How does an antibody grip a surface where arginines, acidic side chains and exposed backbone lie side by side? This site on a PPOX class F420-dependent oxidoreductase from Actinomycetota spans helix, strands and loops, and any polar group buried there needs a partner to replace the water it loses.

The target: MTTLSDEQAQLFLGKNFGTVATVRSDGSPHLTVLWLDWDGQNVVLNTAYGRAKPRHLQRDPRVTVTVFPPEDPYRYVSVSGTAELIDEGAAEHIHKLGKKYRGWDEYPLEPGERRVIIKVHAERIDAHGFSR

The starting antibody Fv: VH: DVQLQESGPSLVKPSQTLSLTCSVTGDSISYGQSSWIRKFPGNRLEYMGYVYVDGYTDYNPSLKSRISITRDTSKNQYYLDLNSVTTEDTATYYCANNNLRYWGQGTLVTVSA VL: DIVLTQSPATLSVTPGNSVSLSCRASQSITFHLHWYQQKSHESPRLLIKYATTRLSGIPSRFSGSGSGTDFTLSINSVETEDFGMYFCQQFFRGPLTFGGGTKLEIK

Computed backbone of the complex, before any changes:
């Protein structure tokens, strides 16, 4: 089973931003910046339906996430795999992330906004700058 | 209680354009893919394509020169136009939403001279 | 296009017995496969998403297994309402494709 060490997972649990790659219909990469989470087994992201990432992943589930701490970018983790889109609990999860990253008591959802969790099933982990 | 309903002609002549409407209630089409699927005689299903809420379209390459899928979010409807039909386009046409979780009841369209 | 091959084309079973329906992909689709049931004169009904996840309201006698290229839908103790067509569908790479279906019928 492909998974992160505790030290590597800390980059996702911290307040670092991730760069996420998804695949457009023409095969070209789409890179965006977003908040990160780790559930003990998988990298977990959050977005909303109507945006590009869910659209890409519903057609081609390949996803790569890269994270580094700003103070030491040579210490980074890149996780590549395929996405699972999860509706259940997505609103609760974005409230958790809003508190983590911005200190908000409640994430400011737009009327009718539908959040979705992206669970990354890792197939490859590239990590650099970590002790063994 | 999401419901989808197809409407349009049941008979179309060869070389004409088949035009169908999908009316959605119980959910907004602004949340994802608005899709069309057809089932041929003999039970073969074909995914025809979708329009996304942002207007992006993705069509089955087999239909790319003949198909157009459009939407009107204010009416919560989306549409299929299939040009230059032949008898091979005779099928039951379904609309589906939310990554094929919710389907309409289907409408049989016969292409006949 | 990714081709999904379902077998057998027809499966005759006596209610109370268990069956397995096969879906094989022409290339790996990891776990990005759905299973649908379509009864006569009805629209398709999603049973299993992501190869193994049963939707709410689907009886526990239905289960999905497999990954990569080989997938199975299992029905333990088939009931009379289970007869009809079953389709697999991949969503790993566009265009989305369906298998040719398996007809489950009373023996």
């Amino acid at each position: 089973m492909t998974t992160l060490s505790d030290e590597q997972a800390q980059l996702f649990l911290g307040k670092n931003f991730g760069t996420v790659a998804t695949v457009r219909s023409d095969g070209s990469p789409h890179l965006t910046v977003l908040w990160l989470d780790w559930d003990g087994q998988n990298v977990v992201l959050n977005t909303a339906y109507g945006r590009a990432k869910p659209r890409h992943l519903q057609r081609d589930p390949r996803v790569t996430v890269t994270v580094f701490p700003p103070e030491d970018p040579y210490r980074y983790v890149s996780v590549s795999g395929t996405a699972e889109l999860i509706d259940e609990g997505a609103a609760e999860h974005i409230h958790k992330l809003g508190k983590k990253y911005r200190g908000w008591d409640e994430y400011p959802l737009e009327p009718g906004e539908r959040r979705v969790i992206i669970k990354v099933h890792a197939e490859r982990i590239d990590a650099h700058g970590f002790s063994r | 209680d999401v419901q989808l309903q197809e409407s349009g002609p049941s008979l179309v002549k060869p070389s004409q354009t088949l035009s169908l409407t999908c009316s959605v209630t119980g959910d907004s089409i602004s949340y994802g893919q608005s899709s069309w699927i057809r089932k041929f005689p003999g039970n073969r299903l074909e995914y025809m394509g979708y329009v996304y809420v942002d207007g992006y379209t993705d069509y089955n390459p087999s239909l790319k020169s003949r198909i157009s899928i459009t939407r009107d979010t204010s009416k919560n409807q989306y549409y299929l136009d299939l040009n230059s039909v032949t008898t091979e386009d005779t099928a039951t046409y379904y609309c589906a939403n939310n990554n094929l979780r919710y389907w309409g009841q289907g409408t049989l369209v016969t292409v006949s001279a | 296009d990714i081709v999904l091959t379902q077998s057998p084309a027809t499966l005759s079973v006596t209610p109370g017995n268990s069956v397995s329906l096969s879906c094989r992909a022409s290339q790996s689709i990891t776990f990005h496969l759905h299973w649908y049931q379509q009864k006569s004169h009805e629209s398709p009904r999603l049973l299993i998403k992501y190869a193994t996840t049963r939707l709410s309201g689907i009886p526990s006698r239905f289960s999905g297994s497999g990954s990569g290229t080989d997938f199975t839908l299992s029905i333990n103790s088939v009931e009379t309402e289970d007869f009809g067509m079953y389709f697999c569908q991949q969503f790993f790479r566009g265009p989305l494709t369906f298998g040719g279906g398996t007809k489950l019928e009373i023996k």

All structures and outcomes here are computed predictions, untested by experiment. Numbering runs sequentially along each chain. Antibody residues are marked heavy or light, and unmarked residues are the target's. Each trial is compared with the parent sequence, the best design so far.

What does light G94->F do in CDR-L3?

Result: The modelled interaction gets much stronger, and the swap enters the parent sequence. Glycine only grazes R59, whereas phenylalanine rests against it. Covering the arginine with a ring probably outweighs the loss of packing between light H32 and T82.

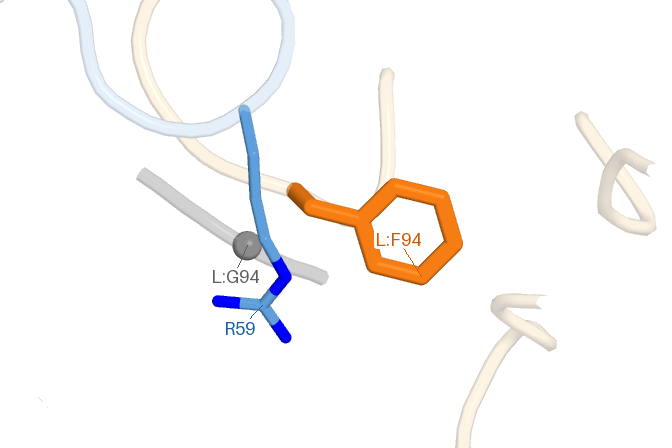
Light G94->F beside R59, with the old side chain gray, the new one orange and target residues blue. Each close-up shows one of several predicted models, with close polar atoms joined by dashes; the text follows the consensus of the predictions, so the two can differ.

How does a larger ring fare in CDR-H2, with heavy Y50->W?

Result: The swap is predicted to be harmless, but no gain, so the parent sequence stands. A marginal contact with R55 gives way to packing on R59, and heavy Y31 gains a hydrogen bond to R114, without evident benefit.

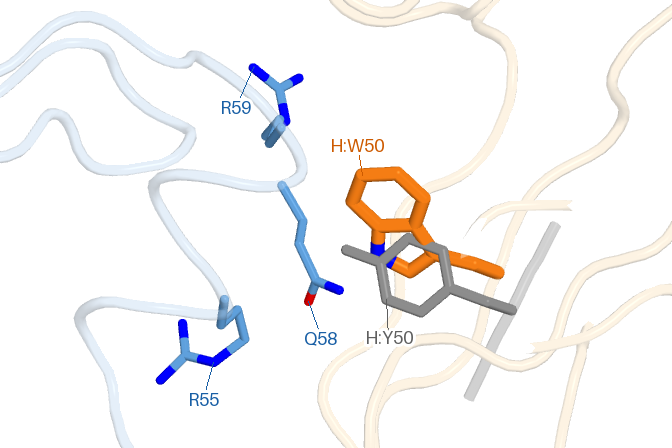
Heavy Y50->W with R55, Q58 and R59.

What about heavy Y52->Q in the same loop?

Result: This is a far poorer predicted binder. Tyrosine hydrogen-bonds to the backbone of G50 and R51 while lying against G50 and R55. Glutamine keeps only the R55 contact and bonds to Q58 instead, apparently a poor exchange. Heavy Y56 and light F94 also lose their arginine packing.

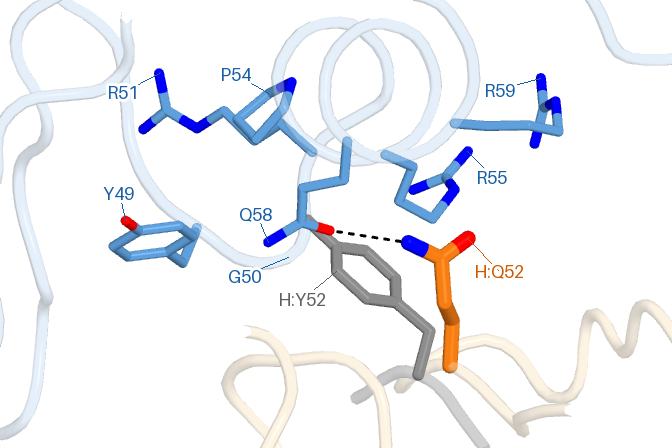
Heavy Y52->Q with G50, R51, R55 and Q58.

What happens in CDR-H1 with heavy D27->Y?

Result: The variant is predicted to bind much more weakly. Aspartate forms a salt bridge with R114, while tyrosine finds no lasting partner. Nearby, heavy Y31 shifts its packing from Y49 to G112.

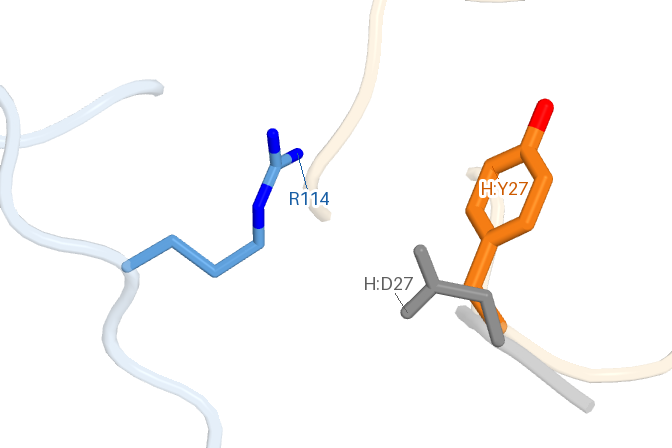
Heavy D27->Y with R114.

And with a small polar residue there, heavy D27->T?

Result: It is predicted to impair binding, though less severely. Threonine just brushes R114, and heavy Y31 shifts as before. Both trials suggest that the negative charge matters here.

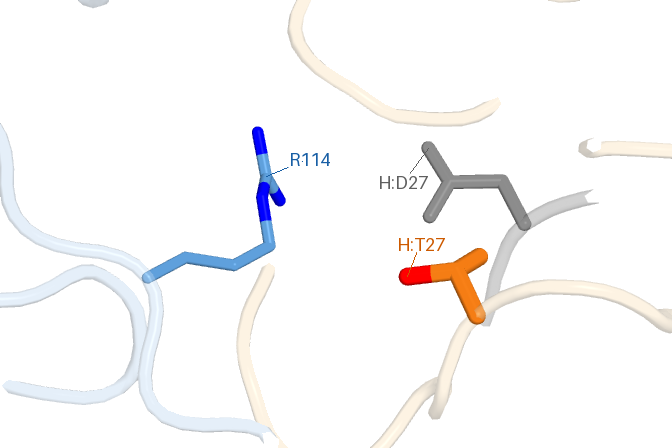
Heavy D27->T with R114.

What comes of combining heavy Y31->N / heavy Y52->K / heavy D54->F / light F94->L?

Result: The modelled interaction gets far weaker, and no reliable pose emerges. The original residues supply packing on Y49, R114 and R59, backbone bonds at G50 and R51, and a salt bridge to R55. No single swap can be assigned the blame.

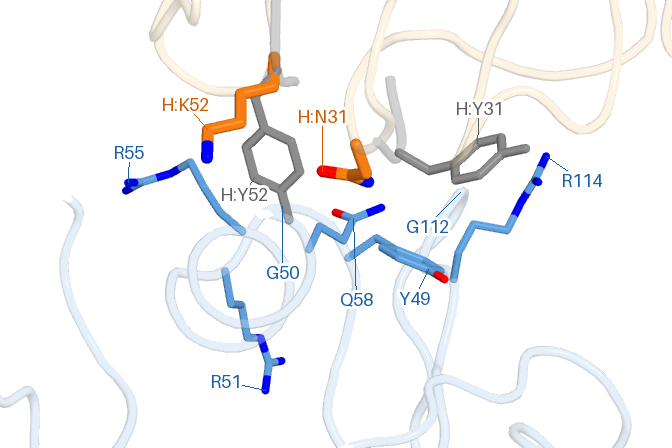
Heavy Y52->K / heavy Y31->N laid onto the parent sequence's pose, with Y49, G50, R55 and R114.

What does removing a hydroxyl from CDR-L2 do, in light Y50->F?

Result: The swap is predicted to be very harmful. Tyrosine lies against E84 and hydrogen-bonds to the backbone of L85. Phenylalanine cannot make that bond, a likely cause, although the variant cannot be placed with confidence.

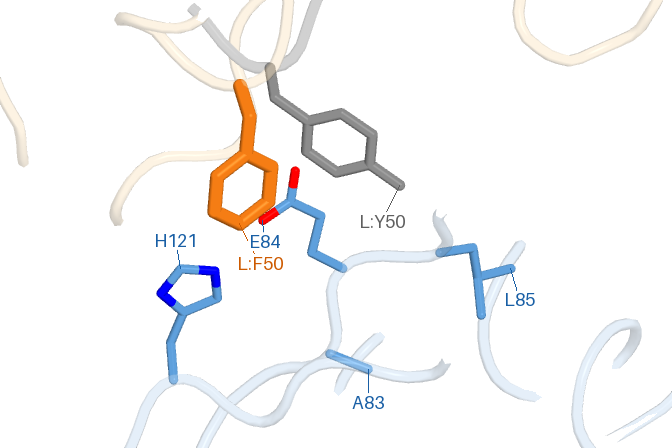
Light Y50->F with E84 and L85.

How does an acid compare with an amide in CDR-H1, in heavy Q33->E?

Result: The variant is a poorer predicted binder. Packing against Q58 becomes a hydrogen bond, while heavy Y31 trades Y49 for G112. The new bond may not repay the cost of stripping water from a charge.

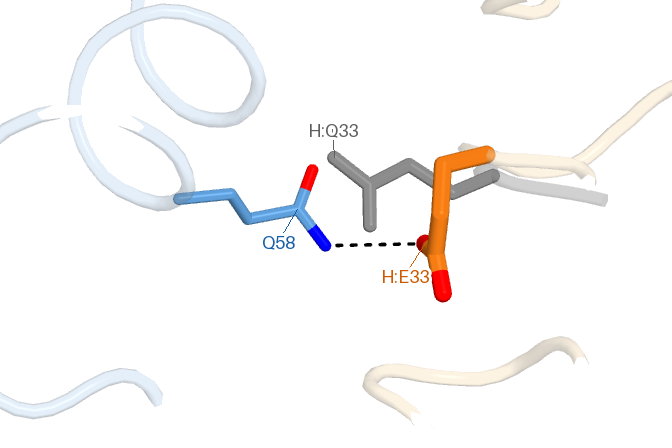
Heavy Q33->E with Q58.

What follows from heavy Y50->F / heavy Y52->K / light F31->I / light R93->K?

Result: Together they are predicted to impair binding greatly, leaving the pose uncertain. Heavy Y52's backbone bonds and light F31's packing on H121 are plausible losses, since the other two positions touch the target only lightly, but this trial cannot separate them.

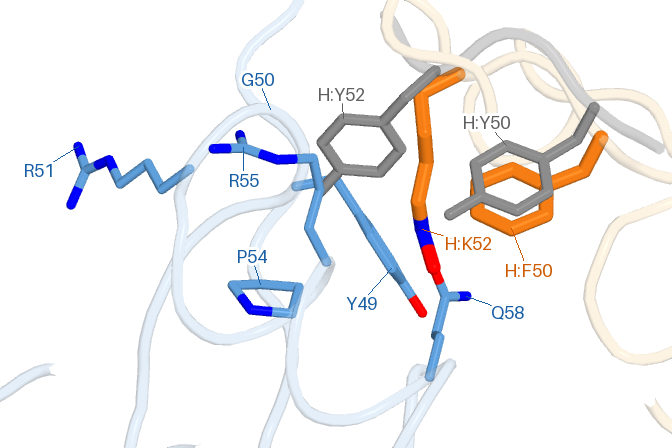
Heavy Y52->K / heavy Y50->F with G50, R51 and R55.

What does light F31->N do alone in CDR-L1?

Result: The modelled interaction gets much weaker. The ring sits against H121, which asparagine hardly reaches. Light H32 regains its packing on T82, seemingly too little to compensate.

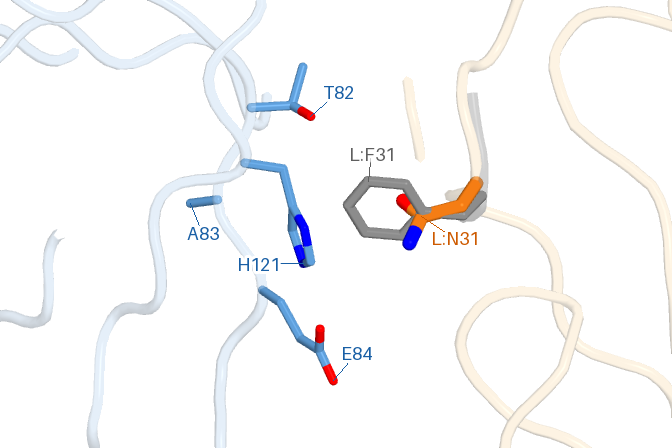
Light F31->N with T82, E84 and H121.

Back in CDR-H2, how does heavy Y52->F fare?

Result: This variant is predicted to bind far more weakly. The ring still contacts G50 and R55, but the backbone bonds to G50 and R51 vanish, and heavy Y31 again leaves Y49. Glutamine loses the same bonds, so the position seems to need a hydroxyl held at tyrosine's reach.

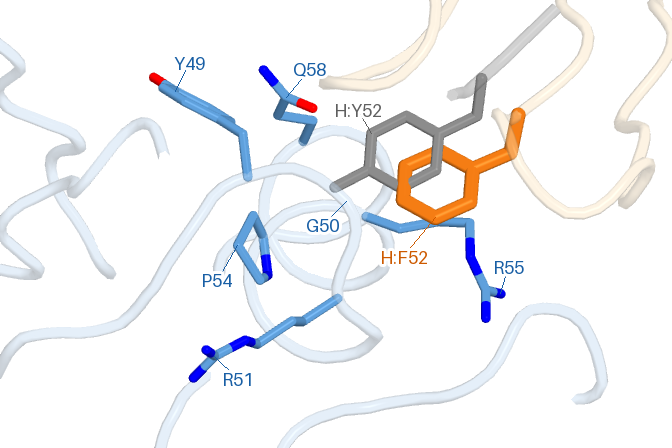
Heavy Y52->F with G50, R51 and R55.

What happens when a CDR-L3 side chain shrinks, in light F91->S?

Result: The swap is predicted to improve binding and joins the parent sequence. Phenylalanine only skims Q58, as serine does Q58 and P61, so the benefit is probably indirect. Light H32 exchanges its bond to the A83 backbone for packing and a hydrogen bond with T82, and heavy N98 settles against Y49.

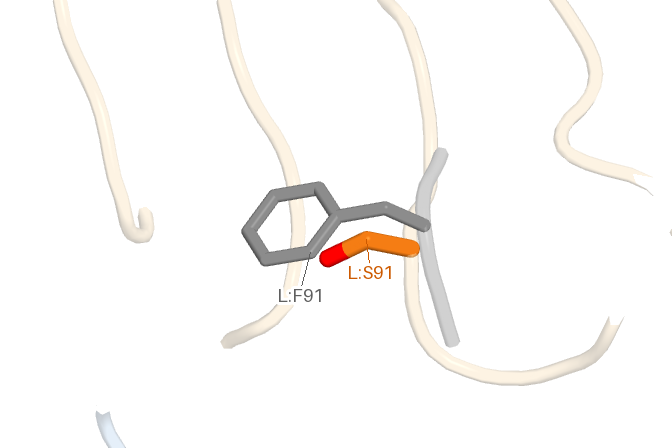
Light F91->S, with no target residue near enough to draw.

What does a nonpolar side chain do in CDR-H1, with heavy Q33->L?

Result: It is predicted to be harmful. Leucine contacts Q58 as glutamine does, but heavy N98 loses its hold on Y49, and heavy Y52 loses a bond to the R55 backbone. Since glutamate also falls short, a neutral amide may best support these neighbours.

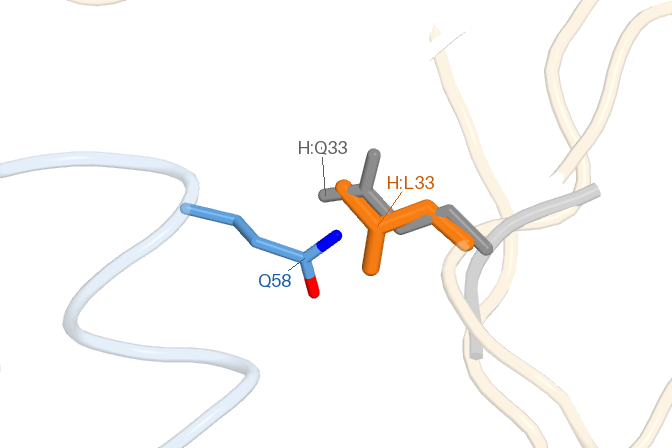
Heavy Q33->L with Q58.

How does heavy Y31->E / heavy Y50->F / heavy D58->Y / light S91->V turn out?

Result: It is a much poorer predicted binder, with no dependable pose. The swaps remove the ring that meets Y49 and R114 and the acid paired with R59, though their separate costs are unknown.

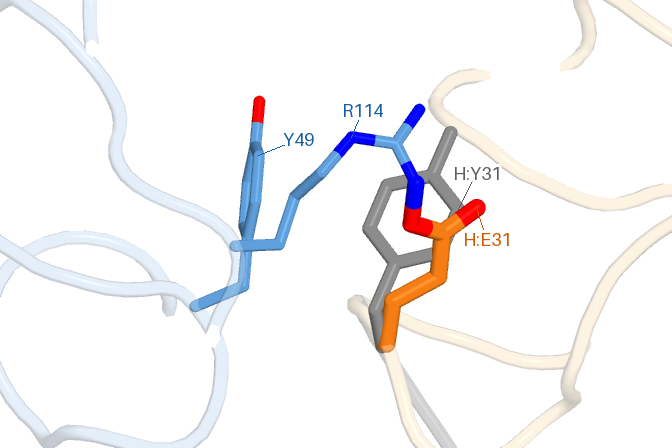
Heavy Y31->E with Y49 and R114.

What about heavy N99->A / light T30->R / light T53->D / light F92->M?

Result: This combination is predicted to bind more tightly and becomes the parent sequence. In CDR-L1, where threonine scarcely reaches the target, light R30 forms a salt bridge with E123 and hydrogen-bonds to T82 and the backbone of H121 and A122. Light M92 keeps the P61 contact and adds T82.

Against that, heavy A99 in CDR-H3 gives up a hydrogen bond to Q58, light D53 puts a like charge near E84, and light R93 loses its salt bridge with D60. The new arginine's contacts look favorable, but no trial isolates its contribution.

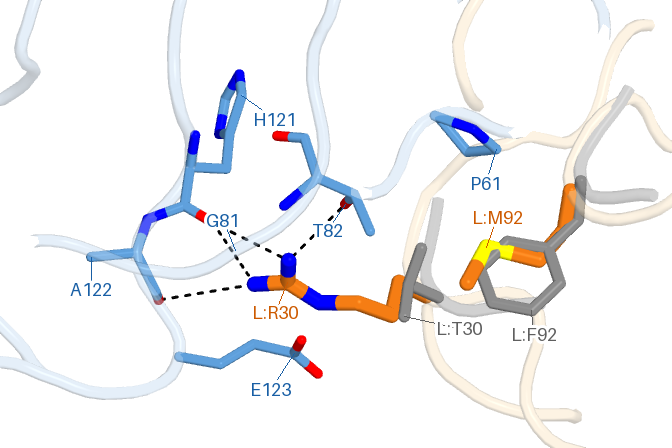
Light T30->R / light F92->M with P61, T82, H121, A122 and E123.

The best design overall carries these four swaps plus light G94->F / light F91->S. It is a far better predicted binder than the start, with a confidently modelled interface.

Its sequence: VH: DVQLQESGPSLVKPSQTLSLTCSVTGDSISYGQSSWIRKFPGNRLEYMGYVYVDGYTDYNPSLKSRISITRDTSKNQYYLDLNSVTTEDTATYYCANNALRYWGQGTLVTVSA VL: DIVLTQSPATLSVTPGNSVSLSCRASQSIRFHLHWYQQKSHESPRLLIKYATDRLSGIPSRFSGSGSGTDFTLSINSVETEDFGMYFCQQSMRFPLTFGGGTKLEIK

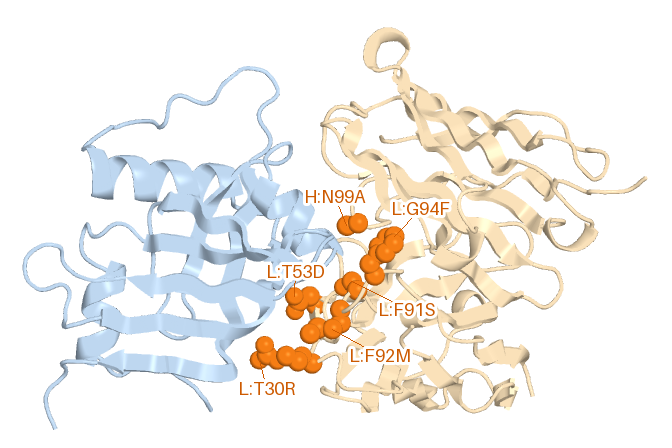
The whole final complex, target pale blue and binder pale orange, with side chains that differ from the start as orange spheres.

What, then, does this target want? The predictions favor tyrosines at heavy 52 and light 50 that bond to exposed backbone, an acid at heavy 27 facing R114, and a neutral amide at heavy 33. They favor rings at light 31 and light 94, against H121 and R59, and a small residue at light 91.

Less directly, they support keeping heavy Y31 against Y49 and the acids at heavy 54 and heavy 58 against R55 and R59, and placing arginine at light 30 near E123, all changed only in combinations. They argue against removing the backbone-bonding hydroxyls, neutralizing heavy 27, giving up the ring at light 31, or replacing several of these anchors at once.